# A two-helix minibinder against a MarR family regulator

The binder covers a mostly helical surface of a MarR family DNA-binding transcriptional regulator from Micromonosporaceae. Leucines, isoleucines and valines form a hydrophobic strip across this surface, bordered by arginines, serines and a histidine-bearing loop. Every structure and every binding outcome described here comes from computational prediction, not measurement.

Target sequence: MGLYAESDTRSTLGGEELIDGLSALSRALVGITARTLATLDVEVTLSQYRTLVVLASRGPLRTVDLAAALHVHPSTATRTCDRLVRRDLVARHHRPTDRRVALLTLTEAGKTLVGDVMRHRTEEIRRLVQAVATSPQTTAELITSLVIAADEPTEEQWWHRWDRCAVAP

Starting binder, 68 residues: SPNLTSEQKEDRLVELLNQLFDAALAYMIAQGGGDPGDEDDQALRRAAAAEYERSLRTLAAKLIELAQ

Binder helix 1 lays L13, V14, L17, L20, F21 and L25 along the strip, while its acidic residues pair with target R121 and R126. Helix 2 runs from target H71 to target L18, I19 and L22. Each mutant is built on and compared with the working design, the best sequence up to that point.

## Both helices and the polar border

The first mutant combines A26I and I64M. Binder A26 only grazes target R50, and I64 rests against target L18. The modelled interaction gets weaker, and neither substitution is kept. I26 reaches target R50 and H71, while M64 stays on target L18. Extra bulk at position 26 may crowd the polar border, but its effect cannot be separated from that of the methionine.

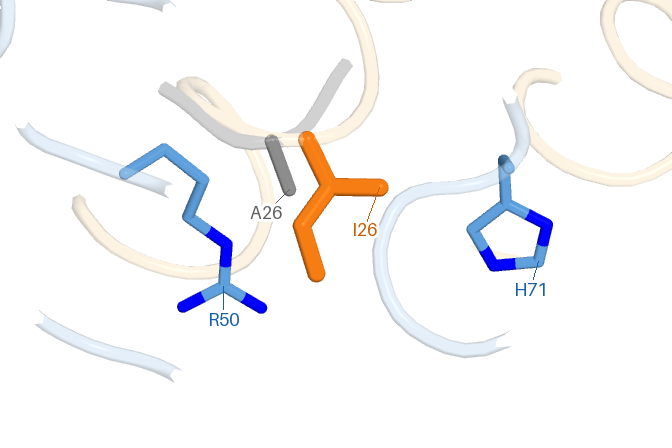
Binder A26I beside target R50 and H71, with the old side chain gray, the new one orange and target residues blue. Each close-up shows one of several predicted models, with close polar atoms joined by dashes; only those that persist from model to model count as bonds in the text.

Next come L20R and L63F. Binder L20 sits among target L22, L25, S26 and L29; L63 touches target L22 and makes a backbone hydrogen bond with target T139. The pair is predicted to be very harmful and is dropped. No reliable bound arrangement emerges, so new contacts cannot be assigned. Burying arginine's charge among leucines is a plausible cause, although the larger phenylalanine could contribute.

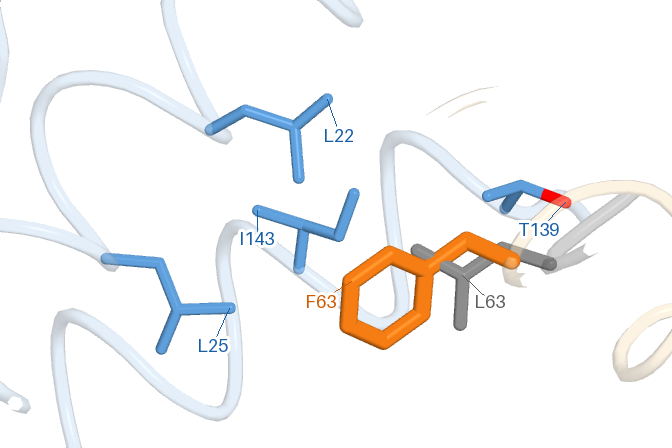
Binder L63F with target L22, L25, T139 and I143.

D22Y and E51N replace two acidic binder residues: D22 forms a salt bridge with target R121, and E51 hydrogen-bonds to target H71. Together they are predicted to be harmless, and the working design stays as it is. Y22 hydrogen-bonds to target R121 and meets target V53, while N51 scarcely reaches the histidine. Binder Y27 and M28 pick up target W159, and binder L25 loses target Y49. The gains and losses may cancel.

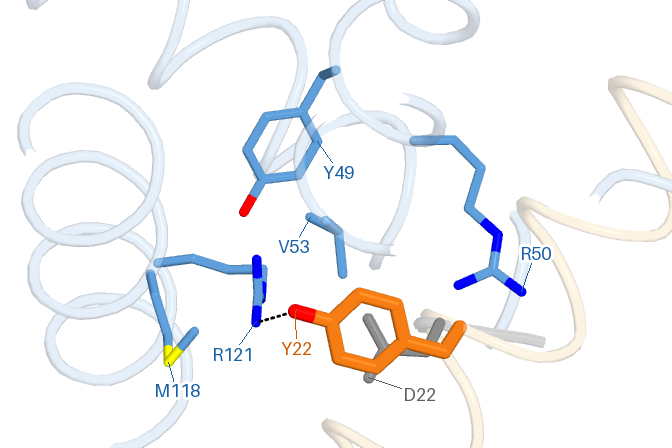
Binder D22Y among target Y49, R50, V53, M118 and R121.

I29Y puts an aromatic ring where binder I29 lies against target S47 and R50. The modelled interaction is about as strong as before, so tyrosine is not adopted. Y29 keeps those partners and extends to target L70 and V72, while binder A30 loses its packing against target H71. The longer reach brings no apparent advantage.

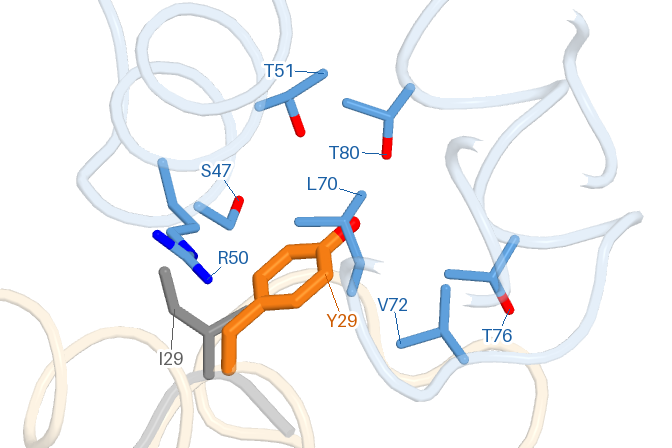
Binder I29Y with nearby target residues, including S47, R50, L70 and V72.

I29V shortens the same isoleucine, next to target S47 and R50, by one carbon. The modelled interaction gets stronger, and V29 enters the working design. Valine keeps the same partners, and binder A30 again eases away from target H71. The contacts do not explain the gain. A compact side chain may fit more comfortably, though the tolerated tyrosine argues against a simple size limit.

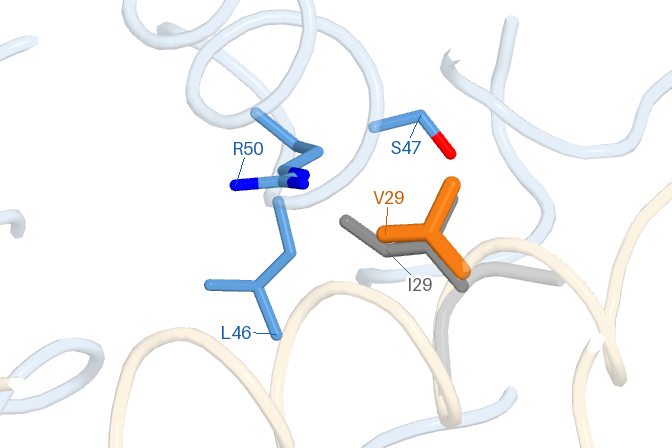
Binder I29V beside target L46, S47 and R50.

## The hydrophobic strip and its flanks

L56W enlarges a helix 2 leucine that nestles against target I19, L22 and S23. The modelled interaction gets much weaker, and leucine stays. W56 contacts target L18, L22, T139 and I143. Binder L20, R57 and A60 lose their packing against target S26, I19 and L18, respectively, although binder V14 gains target V129 and binder L17 gains target L146. Such scattered changes suggest that the indole is too large for this site and shifts how both helices sit.

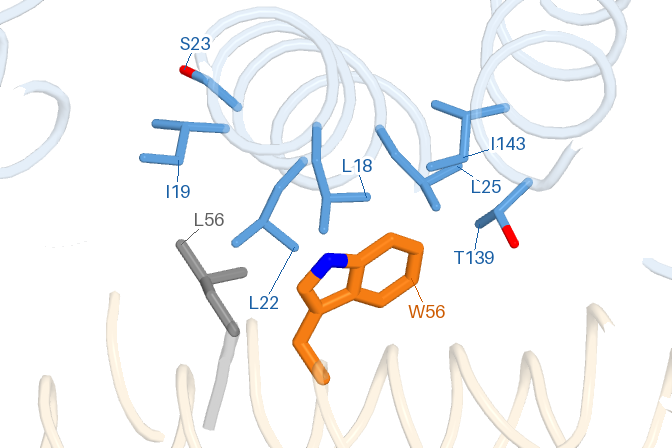
Binder L56W with surrounding target residues, including L18, I19, L22, T139 and I143.

M28E and A47E add two negative charges. Binder M28 touches target V30, W158 and W162, whereas A47 only brushes target H71. This mutant is predicted to be harmless but is not carried forward. E28 retains just a slight contact with target V30, and E47 remains marginal. The methionine's packing therefore seems dispensable.

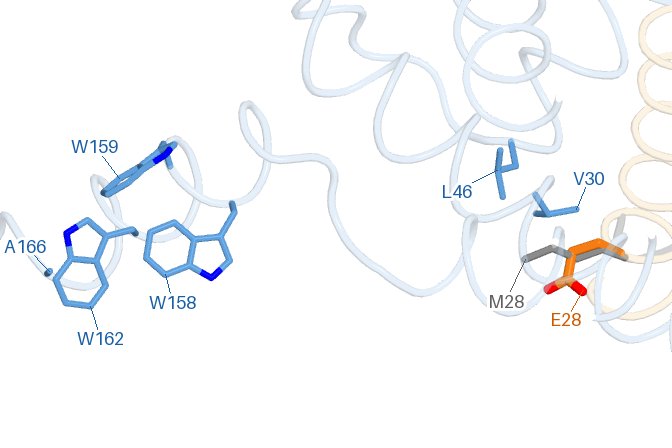
Binder M28E near target residues including V30, W158, W159 and W162.

A26Y and A30I replace two binder alanines in light contact with the target, A26 at R50 and A30 at L70 and H71. The combination is predicted to be harmful, so both alanines remain. Y26 lies against target R50 and H71, and I30 also meets that histidine. Meanwhile binder L44 loses target V72, and binder A48 and E51 lose their contacts with target H71. The larger helix 1 side chains may be displacing helix 2 from this loop.

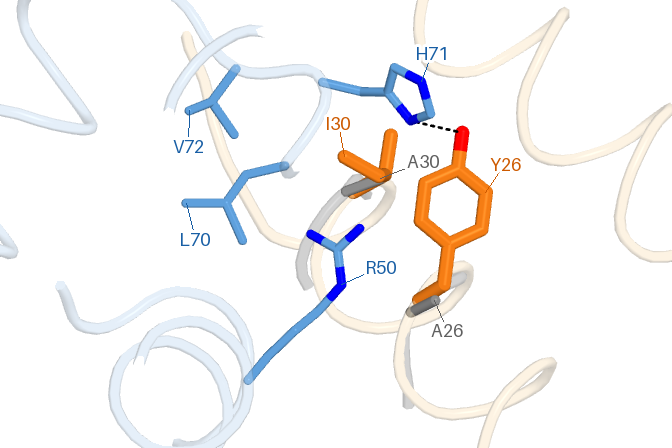
Binder A26Y and A30I with target R50, L70, H71 and V72.

L25Y and L56Q change a leucine on each helix. Binder L25 contacts target L46, Y49 and R50, and L56 contacts target I19, L22 and S23. The modelled interaction becomes far weaker, and both leucines are retained. Y25 adds target V30 and W162, plus a hydrogen bond to the backbone of target L46. Q56 keeps target I19 and hydrogen-bonds to target S23 but leaves target L22, and binder R57 comes off target I19. Lost hydrophobic cover at position 56 is a likely cost, though tyrosine may share the blame.

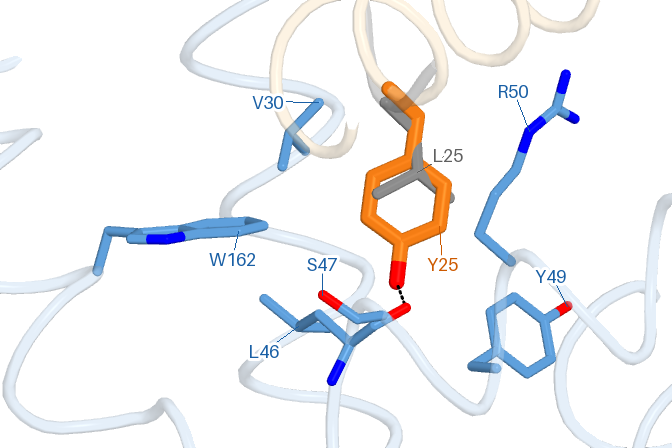
Binder L25Y among target V30, L46, S47, Y49, R50 and W162.

L63I moves the branch point of a binder side chain that touches target L22. The substitution is predicted to be harmless and is not taken up. I63 keeps that contact and packs against target T139, while binder V14 gains target V129. Either aliphatic shape appears to fit here.

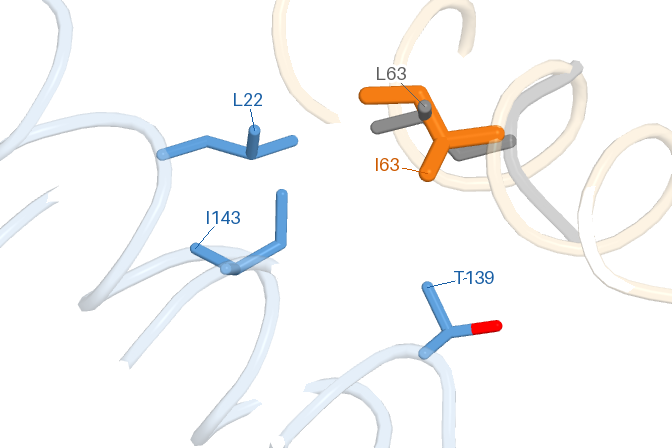
Binder L63I beside target L22, T139 and I143.

Q31V alters a helix 1 glutamine that only skims target W159. The modelled interaction hardly changes, and Q31 stays. Valine has no persistent target partner; elsewhere, binder V14 gains target V129 and binder R57 loses target I19. Position 31 probably lies too far out to matter much.

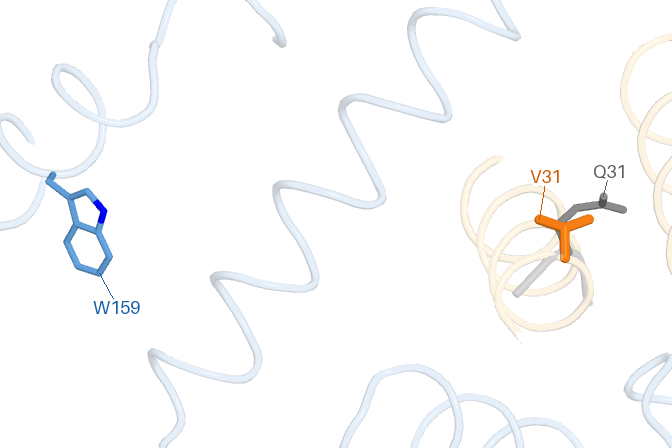
Binder Q31V and target W159.

## The middle of helix 1 and the interface edges

F21H comes paired with A67M. Binder F21 is surrounded by target L29, V30, T33, Y49 and R121, while A67 just reaches target T139. The pair is predicted to be helpful, and both substitutions join the working design. H21 keeps those neighbours except Y49 and adds hydrogen bonds to target T33 and R121. M67 spreads over target P136, T138, T139 and L142. Binder L25 also gains target V30, and binder I64 gains target T139. Histidine may suit a partly polar pocket, and methionine may extend the hydrophobic seam, but neither can be credited alone.

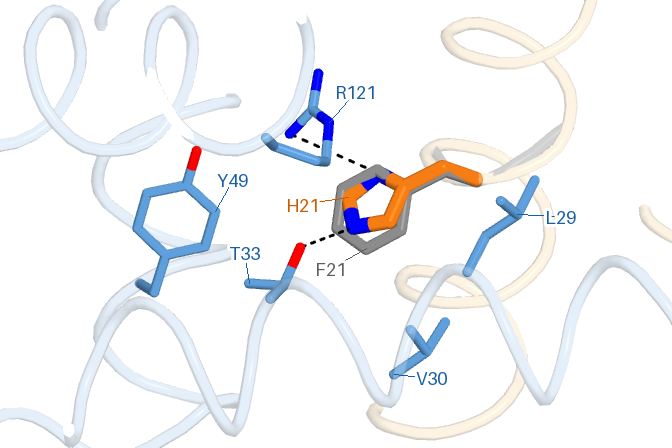
Binder F21H among target L29, V30, T33, Y49 and R121.

E53Q removes the charge from a helix 2 residue with no lasting target contact. The modelled interaction holds steady, and the working design keeps E53. Glutamine makes only a glancing contact with target I19, so this position probably contributes little in either form.

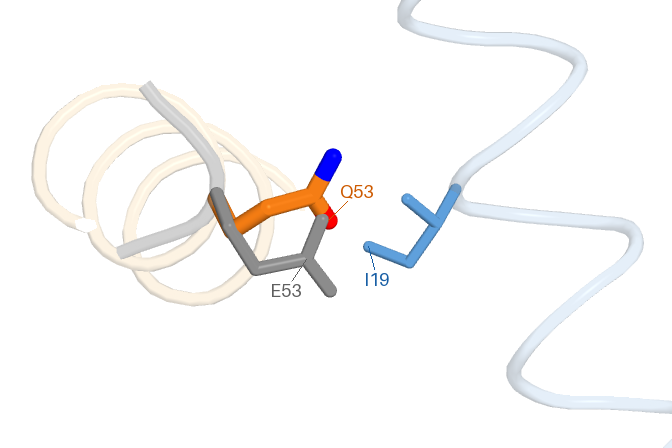
Binder E53Q near target I19.

M28F exchanges the binder methionine, now lying against target R27, V30 and W158, for an aromatic residue. It is predicted to be harmless and is not retained. F28 holds those contacts and adds target W159 and W162. Together with the earlier glutamate mutant, this suggests that packing against the target's tryptophans matters little, whether it is added or removed.

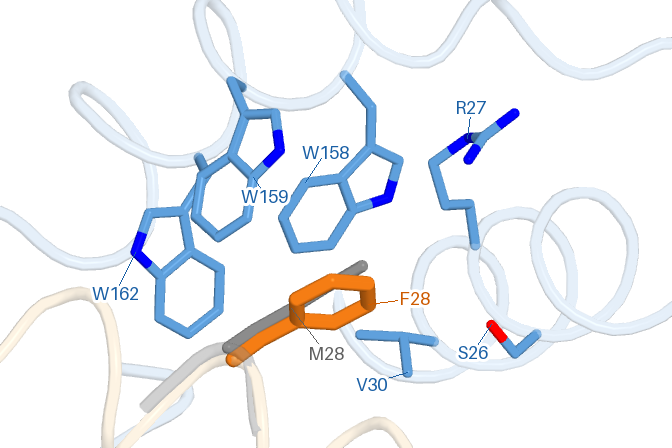
Binder M28F with target S26, R27, V30, W158, W159 and W162.

E10A and L44F act at separate edges. Binder E10 forms a salt bridge with target R126 and both touches and hydrogen-bonds to target Q130; L44 rests on target H71 and V72. The modelled interaction is essentially unchanged, and neither substitution is kept. A10 gives up the polar contacts and merely grazes target V129, while F44 adds target H73. Either both changes are minor or they offset each other.

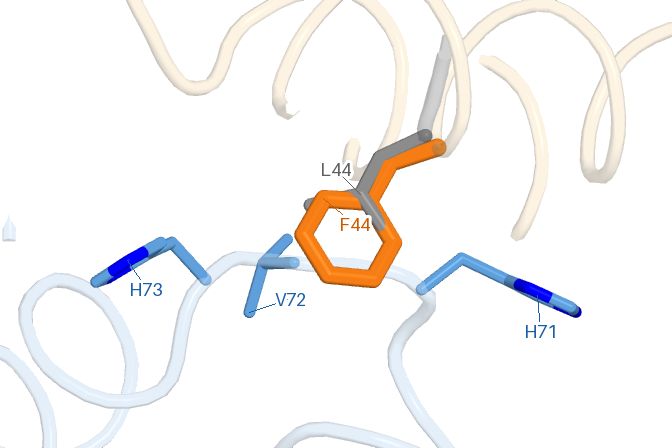
Binder L44F beside target H71, V72 and H73.

E10S changes only that glutamate, the partner of target R126 and Q130. Serine is predicted to be harmless, and E10 remains in the working design. S10 makes no more than a faint contact with target V129, and binder D11 loses its own salt bridge to target R126. These charge pairs seem to add little, perhaps because water competes for them at the edge of the interface.

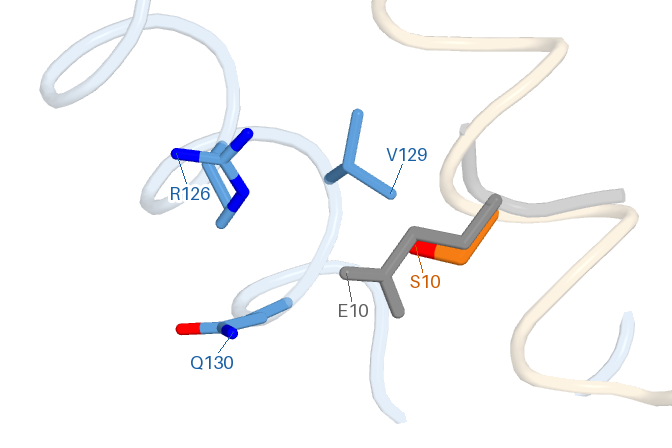
Binder E10S with target R126, V129 and Q130.

## Along the target's leucines and serines

A24G removes the methyl group that binder A24 presses against target S26. The modelled interaction gets stronger, and G24 is carried forward. Glycine only lightly touches target S26 and V30, and binder H21 loses its hydrogen bond to target R121. These contacts do not account for the improvement, and glycine usually destabilizes a helix. One possibility is that removing the methyl lets the binder settle more easily against the target helix.

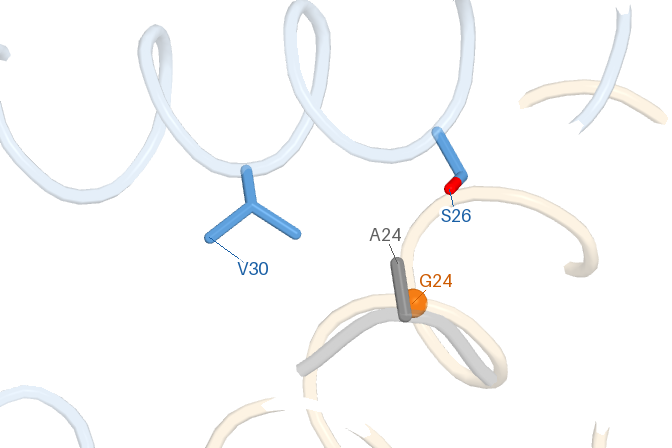
Binder A24G opposite target S26 and V30.

L13V is combined with L56W. Binder L13 touches target V129 and L142, and L56 still sits against target I19, L22 and S23. The mutant is predicted to be very harmful and is set aside. V13 loses target L142, and W56 keeps only target I19 and L22. Binder L20 loses target L22, and binder Y52 its hydrogen bond to target S23. In exchange, binder H21 regains its bond to target R121, and binder L63 and I64 add contacts with target T139. Tryptophan is the likelier cause, given its earlier result alone, while the cost of L13V remains unknown.

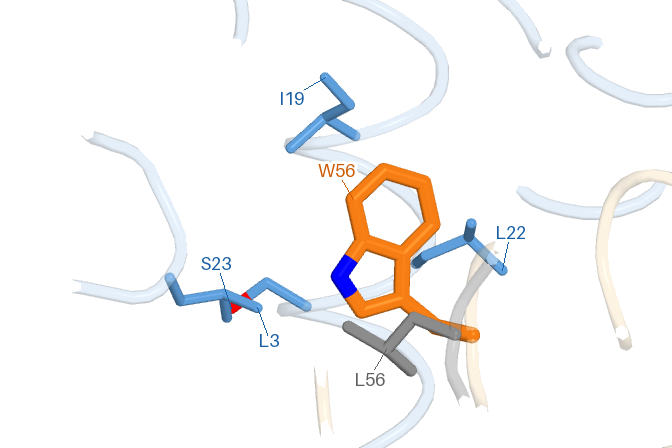
Binder L56W with target L3, I19, L22 and S23.

## The whole interface

The best design overall carries F21H, A24G, I29V and A67M. Its modelled interaction is much stronger than that of the starting binder, and its interface is predicted with confidence.

Final binder: SPNLTSEQKEDRLVELLNQLHDAGLAYMVAQGGGDPGDEDDQALRRAAAAEYERSLRTLAAKLIELMQ

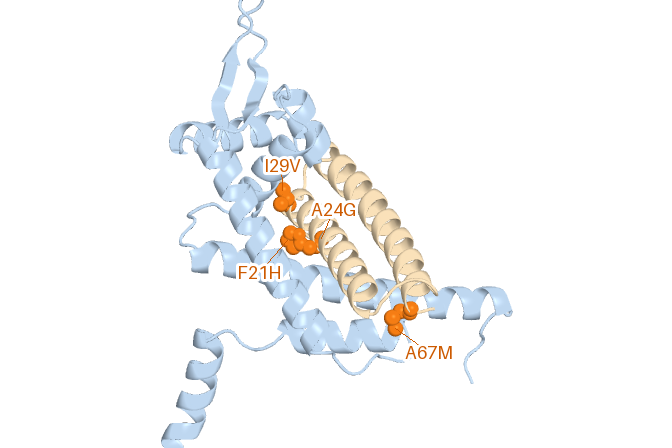
The final complex, with the target pale blue, the binder pale orange and the side chains that differ from the start shown as orange spheres.

The predictions favor a continuous hydrophobic face. Binder L13, V14, L17, L20 and L25 supply it on helix 1, and L56, A60, L63 and I64 on helix 2. Around it, binder N18 and D22 engage target R121, and binder Y52 hydrogen-bonds to target S23 and S26. Several of these positions are never varied, so their importance is inferred from contacts alone. The clearest preference is for leucine at binder position 56, over target I19 and L22.

Single substitutions support glycine at binder position 24 and valine at 29. Histidine at 21 and methionine at 67 are favored as a pair, placing a hydrogen-bonding ring by target T33 and a flexible hydrophobic chain by target P136 and L142. Binder positions 10, 28, 31 and 53 tolerate the replacements tried, with no predicted gain.

The predictions disfavor tryptophan at binder position 56. On the less direct evidence of paired substitutions, they also argue against a charge at 20, a polar residue at 56, and bulk at 26 and 30 beside target H71. Overall, they favor side chains that fit the available space and leave both helices seated, since added contacts alone often bring no predicted benefit.